# Shaping a nanobody against Armadillo repeat-containing protein 8

The starting design is a nanobody that sits against a largely helical, nonpolar surface of Armadillo repeat-containing protein 8 from rosids.

The target, possibly one domain of the protein: MPTSASTHRPEDLLTRLRSANADADAKLKALREVKNQIIGNRTKKLSYIKLGAVPAVVSVLAATADDCSSVLVQSAAALGSFACGFEAGVQAVLRAGAFPHLLRLLSNSNGKVVSQLI

The starting nanobody: QVQLVESGGGLVQAGDSLTLSCAASGRTSSIDEVGWFRQHPGKEREFVASIDWRTGSTYYADSVKGRFTISRDDVKNMVYLQMNSLKPEDTAVYYCAAIALVYRGGLPSFSLYWGQGTQVTVSS

Modelled complex:
Amino acid sequence: MPTSASTHRPEDLLTRLRSANADADAKLKALREVKNQIIGNRTKKLSYIKLGAVPAVVSVLAATADDCSSVLVQSAAALGSFACGFEAGVQAVLRAGAFPHLLRLLSNSNGKVVSQLI
Amino acid sequence: QVQLVESGGGLVQAGDSLTLSCAASGRTSSIDEVGWFRQHPGKEREFVASIDWRTGSTYYADSVKGRFTISRDDVKNMVYLQMNSLKPEDTAVYYCAAIALVYRGGLPSFSLYWGQGTQVTVSS
Repeated sequence: MPTSASTHRPEDLLTRLRSANADADAKLKALREVKNQIIGNRTKKLSYIKLGAVPAVVSVLAATADDCSSVLVQSAAALGSFACGFEAGVQAVLRAGAFPHLLRLLSNSNGKVVSQLI
Repeated sequence: QVQLVESGGGLVQAGDSLTLSCAASGRTSSIDEVGWFRQHPGKEREFVASIDWRTGSTYYADSVKGRFTISRDDVKNMVYLQMNSLKPEDTAVYYCAAIALVYRGGLPSFSLYWGQGTQVTVSS
């Protein structure tokens, strides 16, 4: 009952992020949960990076329509949480090619999206 | 810290070409992406073009594709915006921007740096 909402397995969350058929609300919830699990937790950050979480989040960022700001904001926030004070996270974000997408979004109504990473 | 200085703006006529330059100084080895933005009078800044510092991959706004070319000289730490077939609607202040890796207290983070801008005016 309440136990399933707070202890989602990393593999299940990433499956939702990678799903072409998952709706925006499902992706939003998965992004928030990944972010919540990794904040302040280097072991969890490494586990998610090894599972390919950073490329998965960049793919969500790249594929999400510019007017779907909630998903864009949470994608950038999750990337920022991986990179915050953590060299392996910084390198994963760089390797995944996040910054062209973030710069492109600076000039539209989602200009705050880049501030989540920076 | 990274410092960016734009140059090459000026007054030109429609159909002319102009090349803008962006000189980067300071901790330039930490730069990851450099881009150009422009701001029309009374409007928000808009993205024009960017170049990935390591791969050289380029990205363009639809309004400038085929007319503008972004390039770099990583020996001189320069980024260029070649603007061809200029139109009056290209009139704006053009800004260089860079995303760079910065360490604060030994902790890595990304920072966004802006230049001061250079005016481009295209008369008909």

Residues are numbered sequentially along each chain, not by an antibody scheme. The binder's CDR3 loop reaches from target Gly85 and Glu87, where it forms hydrogen bonds, across target Val90, Leu94 and Phe99. CDR1 and CDR2 meet target Pro100, while framework residues Phe37 and Phe47 cover target Leu103. All structures and outcomes here are computed predictions, not experimental measurements.

## Step 1

What happens with aspartate in place of Glu33 and glutamate in place of Leu107? In CDR1, Glu33 lies against target Phe99, Pro100 and Leu103; in CDR3, Leu107 touches target Gly85.

The pair is predicted to diminish binding. No reliable pose emerges, though a shortened acid and an added charge may both suit this nonpolar surface poorly.

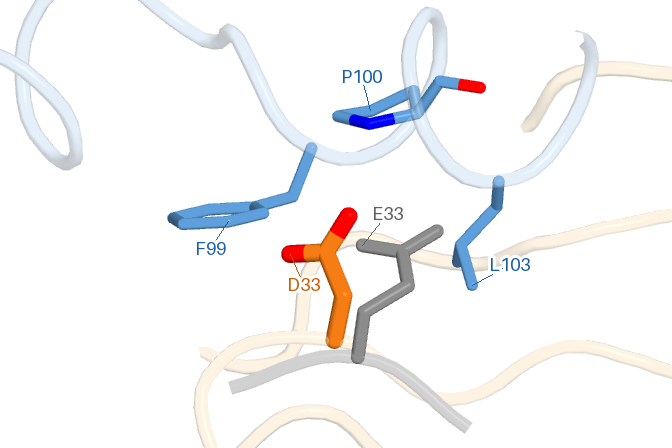
Aspartate (orange) in place of the binder's Glu33 (gray), with target Phe99, Pro100 and Leu103 in blue. Here and below, any dashes link polar atoms that lie close in one sampled model; the description keeps to bonds found in a majority of the models.

## Step 2

What about phenylalanine in place of Glu33, with isoleucine in place of Leu101? The binder's Glu33 faces target Phe99, Pro100 and Leu103, and CDR3's Leu101 meets target Val90.

These mutations are predicted to boost binding, and both are carried forward. Each keeps its partners, and binder Phe110 gains contact with target Val93. An aromatic ring probably suits the greasy patch better than a charge, but either mutation could contribute.

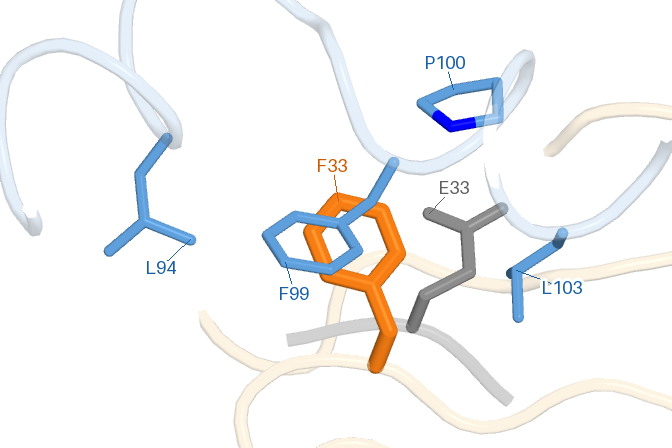
Phenylalanine in place of binder Glu33, beside target Leu94, Phe99, Pro100 and Leu103.

## Step 3

How does the binder fare with leucine in place of Phe33 and isoleucine in place of Leu107? The ring covers target Phe99, Pro100 and Leu103, while Leu107 rests on target Gly85.

Compared with the best design so far, this is predicted to diminish binding sharply. The variant cannot be placed with confidence; losing the ring is one possible cause.

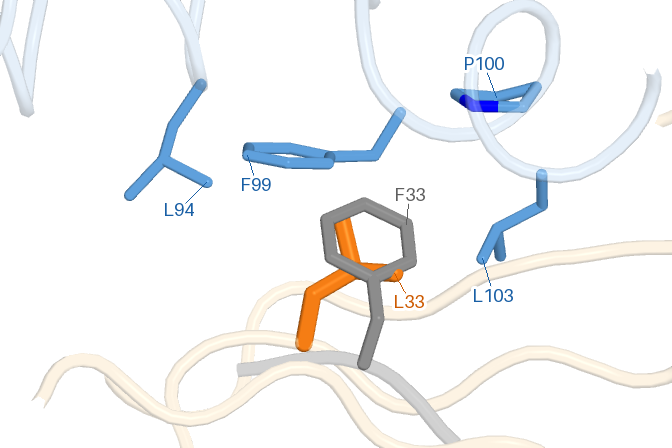
Leucine in place of binder Phe33, near target Leu94, Phe99, Pro100 and Leu103.

## Step 4

What does tyrosine in place of Ile99 do? This CDR3 residue touches the target's Phe99 and Leu103.

The mutation is predicted to diminish binding greatly. There is no dependable pose, but the bulky, polar-tipped ring may not fit the space isoleucine occupies.

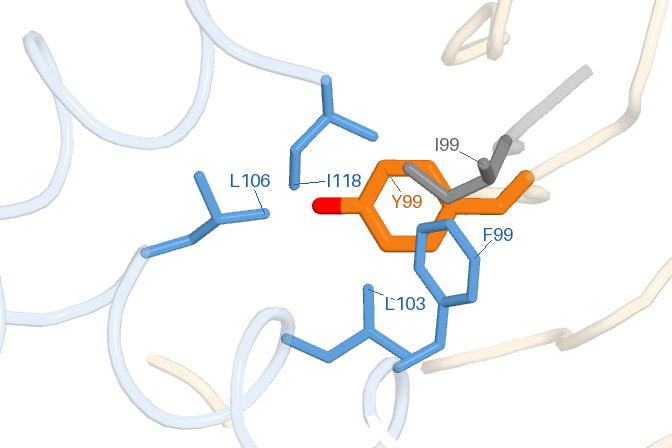
Tyrosine in place of binder Ile99, with target Phe99, Leu103, Leu106 and Ile118.

## Step 5

What follows from lysine in place of Ser50 and tryptophan in place of Leu112? CDR2's Ser50 grazes target Leu103, and CDR3's Leu112 leans on target Leu106.

Together they are predicted to diminish binding severely, leaving the pose uncertain. Either larger side chain could crowd the interface, and lysine may also bury a charge.

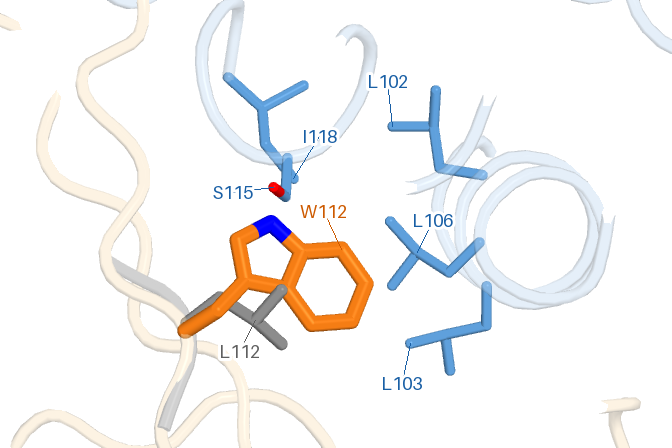
Tryptophan in place of binder Leu112, overlaid on the earlier design's pose, near target Leu103, Leu106, Ser115 and Ile118.

## Step 6

What is the effect of leucine in place of Phe110? This CDR3 ring nestles among target Ala83, Val90, Val93, Leu94 and Phe99.

It is predicted to diminish binding by a wide margin. Leucine retains only target Phe99, suggesting that it lacks the breadth to span this hydrophobic cluster.

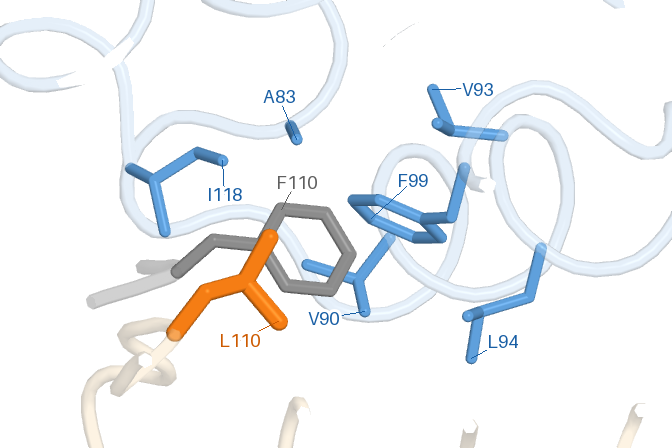
Leucine in place of binder Phe110, among target Ala83, Val90, Val93, Leu94 and Phe99.

## Step 7

How about serine in place of Arg54 and valine in place of Ile99? CDR2's Arg54 just brushes target Leu94, while CDR3's Ile99 meets target Phe99 and Leu103.

The combination is predicted to boost binding and becomes the best design so far. Serine makes no lasting contact and valine touches only target Phe99, so the contacts do not explain the gain. Removing a charge near a leucine or easing crowding might help.

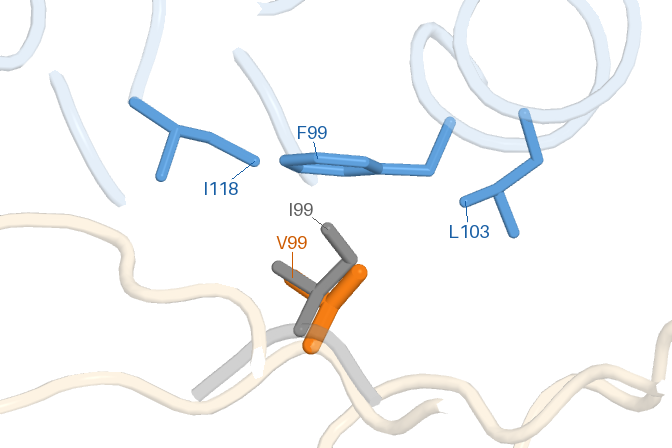
Valine in place of binder Ile99, beside target Phe99, Leu103 and Ile118.

## Step 8

What does leucine in place of Phe33 do alone? The CDR1 ring lies over target Phe99, Pro100 and Leu103.

This mutation is predicted to diminish binding sharply. Leucine loses target Phe99, although binder Ile101 picks up target Leu94. Contact between the aromatic rings probably matters.

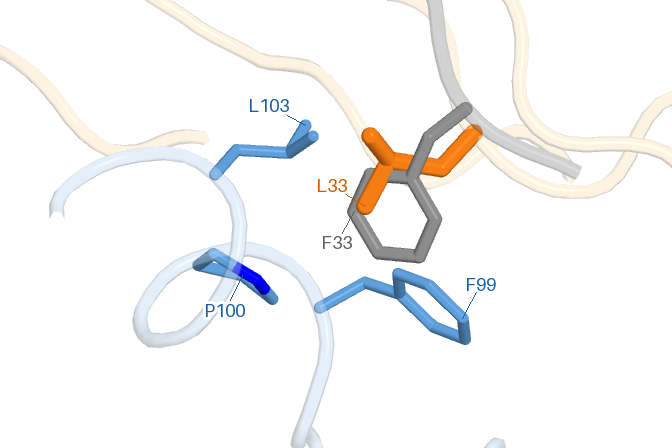
Leucine in place of binder Phe33, with target Phe99, Pro100 and Leu103.

## Step 9

What happens with threonine in place of Leu112? This CDR3 leucine now only skims target Leu106 and Ile118.

The change is predicted to diminish binding greatly. Threonine still grazes target Leu106 but no longer Ile118. So small a difference hardly explains the result; leucine may also support the loop's shape.

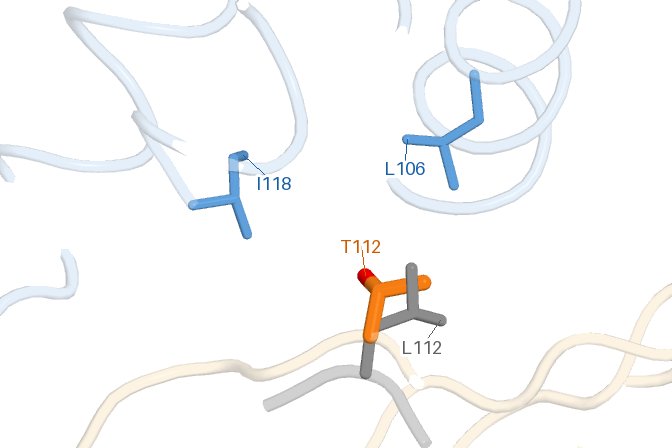
Threonine in place of binder Leu112, near target Leu106 and Ile118.

## Step 10

How does valine in place of Asp32 fare? In CDR1, the aspartate sits against target Leu94.

Valine is predicted to boost binding and is kept. It touches the same leucine, while binder Trp114 loses contact with target Leu106. The gain likely comes from giving target Leu94 a nonpolar neighbour instead of a charge that prefers water.

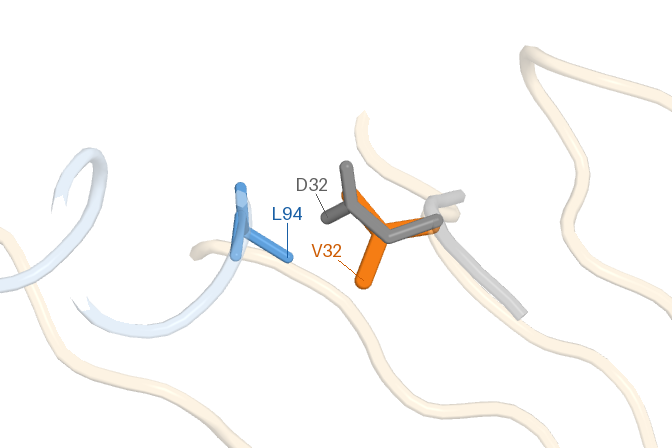
Valine in place of binder Asp32, beside target Leu94.

## Step 11

What comes of tryptophan in place of Ile101 and methionine in place of Phe110? Both CDR3 residues touch target Val90, and Phe110 also reaches target Ala83, Val93, Leu94 and Phe99.

The pair is predicted to diminish binding severely. No trustworthy pose results. Flexible methionine may replace the ring poorly, or tryptophan may be too large.

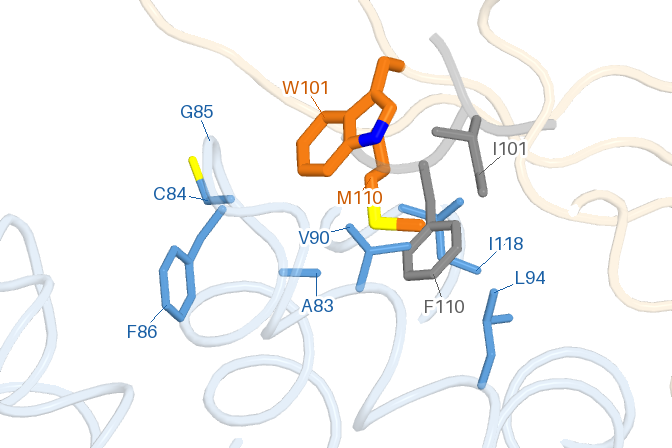
Methionine in place of binder Phe110 and tryptophan in place of binder Ile101, around target Ala83, Phe86, Val90 and Leu94.

## Step 12

What about arginine in place of Tyr59? This CDR2 tyrosine rests on target Pro100.

The mutation is predicted to diminish binding. Arginine still reaches the proline, but a flexible, charged chain probably matches it less well than an aromatic face.

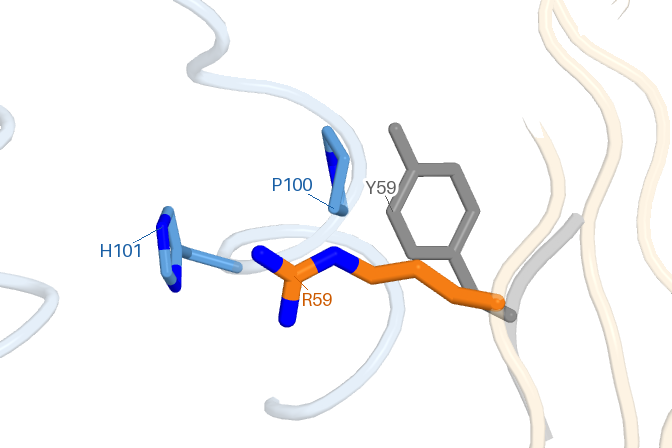
Arginine in place of binder Tyr59, with target Pro100 and His101.

## Step 13

How does CDR3 respond to phenylalanine in place of both Val99 and Leu112? The valine touches target Phe99, and the leucine lightly contacts target Leu106 and Ser115.

These mutations are predicted to diminish binding greatly. The ring at binder position 99 meets target Phe99 and Ile118, and the other presses on target Leu106. The added contact does not explain the loss, though the bulk may strain the fit.

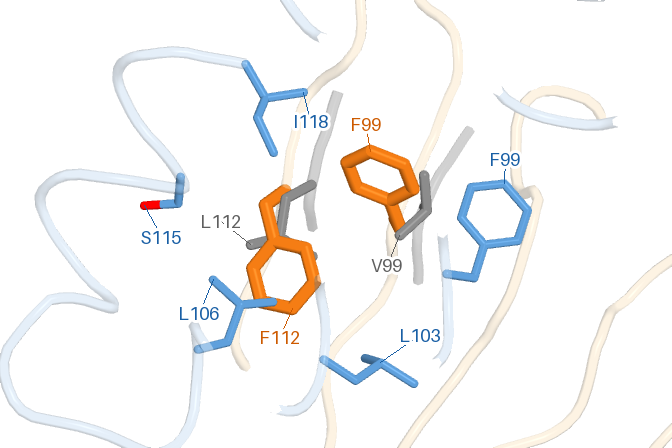
Phenylalanine in place of binder Val99 and Leu112, near target Phe99, Leu106, Ser115 and Ile118.

## Step 14

What do isoleucine in place of Phe33 and leucine in place of Val99 do? Both binder residues touch target Phe99, and Phe33 also covers target Pro100 and Leu103.

Together they are predicted to diminish binding sharply. Both keep their partners, while binder Val32 gains target Phe99 and binder Phe110 loses target Leu94. The altered shapes may shift the surrounding packing, but neither mutation can be singled out.

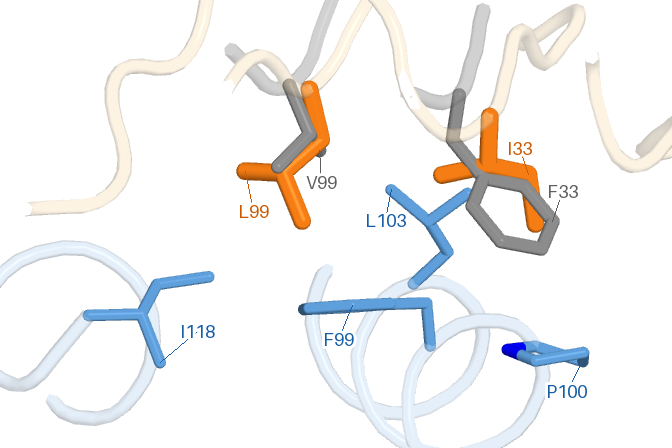
Isoleucine in place of binder Phe33 and leucine in place of binder Val99, with target Phe99, Pro100, Leu103 and Ile118.

## Step 15

What happens with arginine in place of Tyr59 and isoleucine in place of Phe110? Binder Tyr59 meets target Pro100, and binder Phe110 spans target Ala83, Val90, Val93, Leu94 and Phe99.

This pairing is predicted to diminish binding greatly. Arginine stays on the proline; isoleucine gains target Ile118 but gives up target Val90, Val93 and Leu94. Arginine alone costs less in step 12, so losing the Phe110 ring probably adds to the damage.

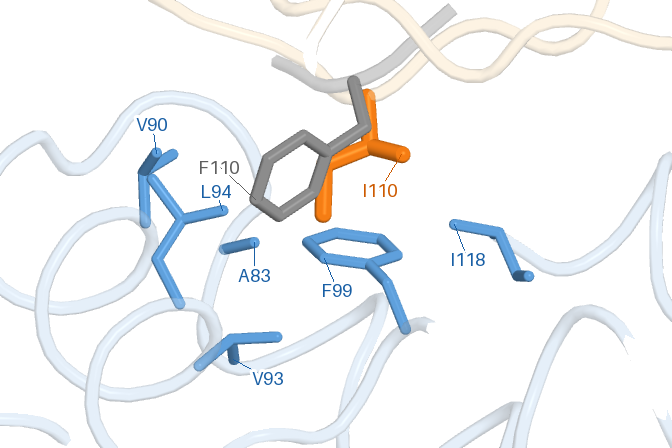
Isoleucine in place of binder Phe110, among target Ala83, Val90, Val93, Leu94, Phe99 and Ile118.

## Which design comes out best?

The design from step 10 is predicted to bind far better than the start. It carries valine in place of Asp32, phenylalanine in place of Glu33, serine in place of Arg54, valine in place of Ile99 and isoleucine in place of Leu101, and its interface is modelled with confidence.

Its sequence: QVQLVESGGGLVQAGDSLTLSCAASGRTSSIVFVGWFRQHPGKEREFVASIDWSTGSTYYADSVKGRFTISRDDVKNMVYLQMNSLKPEDTAVYYCAAVAIVYRGGLPSFSLYWGQGTQVTVSS

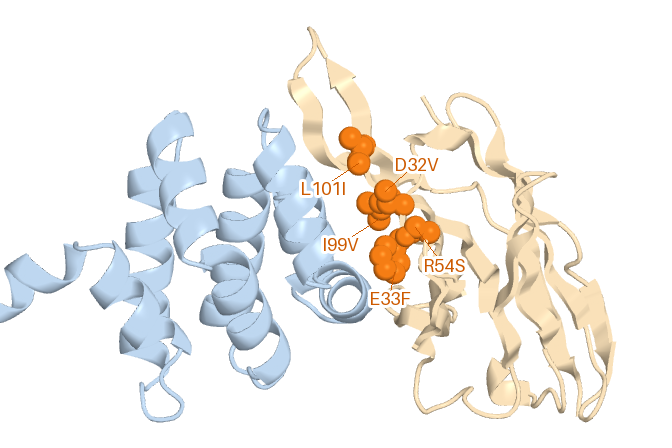
The final complex, with the target pale blue, the binder pale orange and side chains that differ from the start as orange spheres.

## What does this target want from a binder?

The predictions favor a closely fitted nonpolar surface. On the binder, that means phenylalanine at 110 for the cluster around target Val90, phenylalanine at 33 for target Phe99, tyrosine at 59 for target Pro100, and valine at 32 for target Leu94. Modest aliphatic side chains suit binder positions 99, 101 and 112.

The binder's Phe37 and Phe47 remain on target Leu103, and its Tyr103 and Pro108 backbone keep hydrogen bonds to target Glu87 and Gly85 respectively, though no step tests these residues.

The predictions disfavor aliphatic replacements for the binder's rings at 33 and 110, aspartate at 32, arginine at 59, tyrosine at 99 and threonine at 112. Large rings at 101 and 112 also look risky, although they appear only alongside other mutations.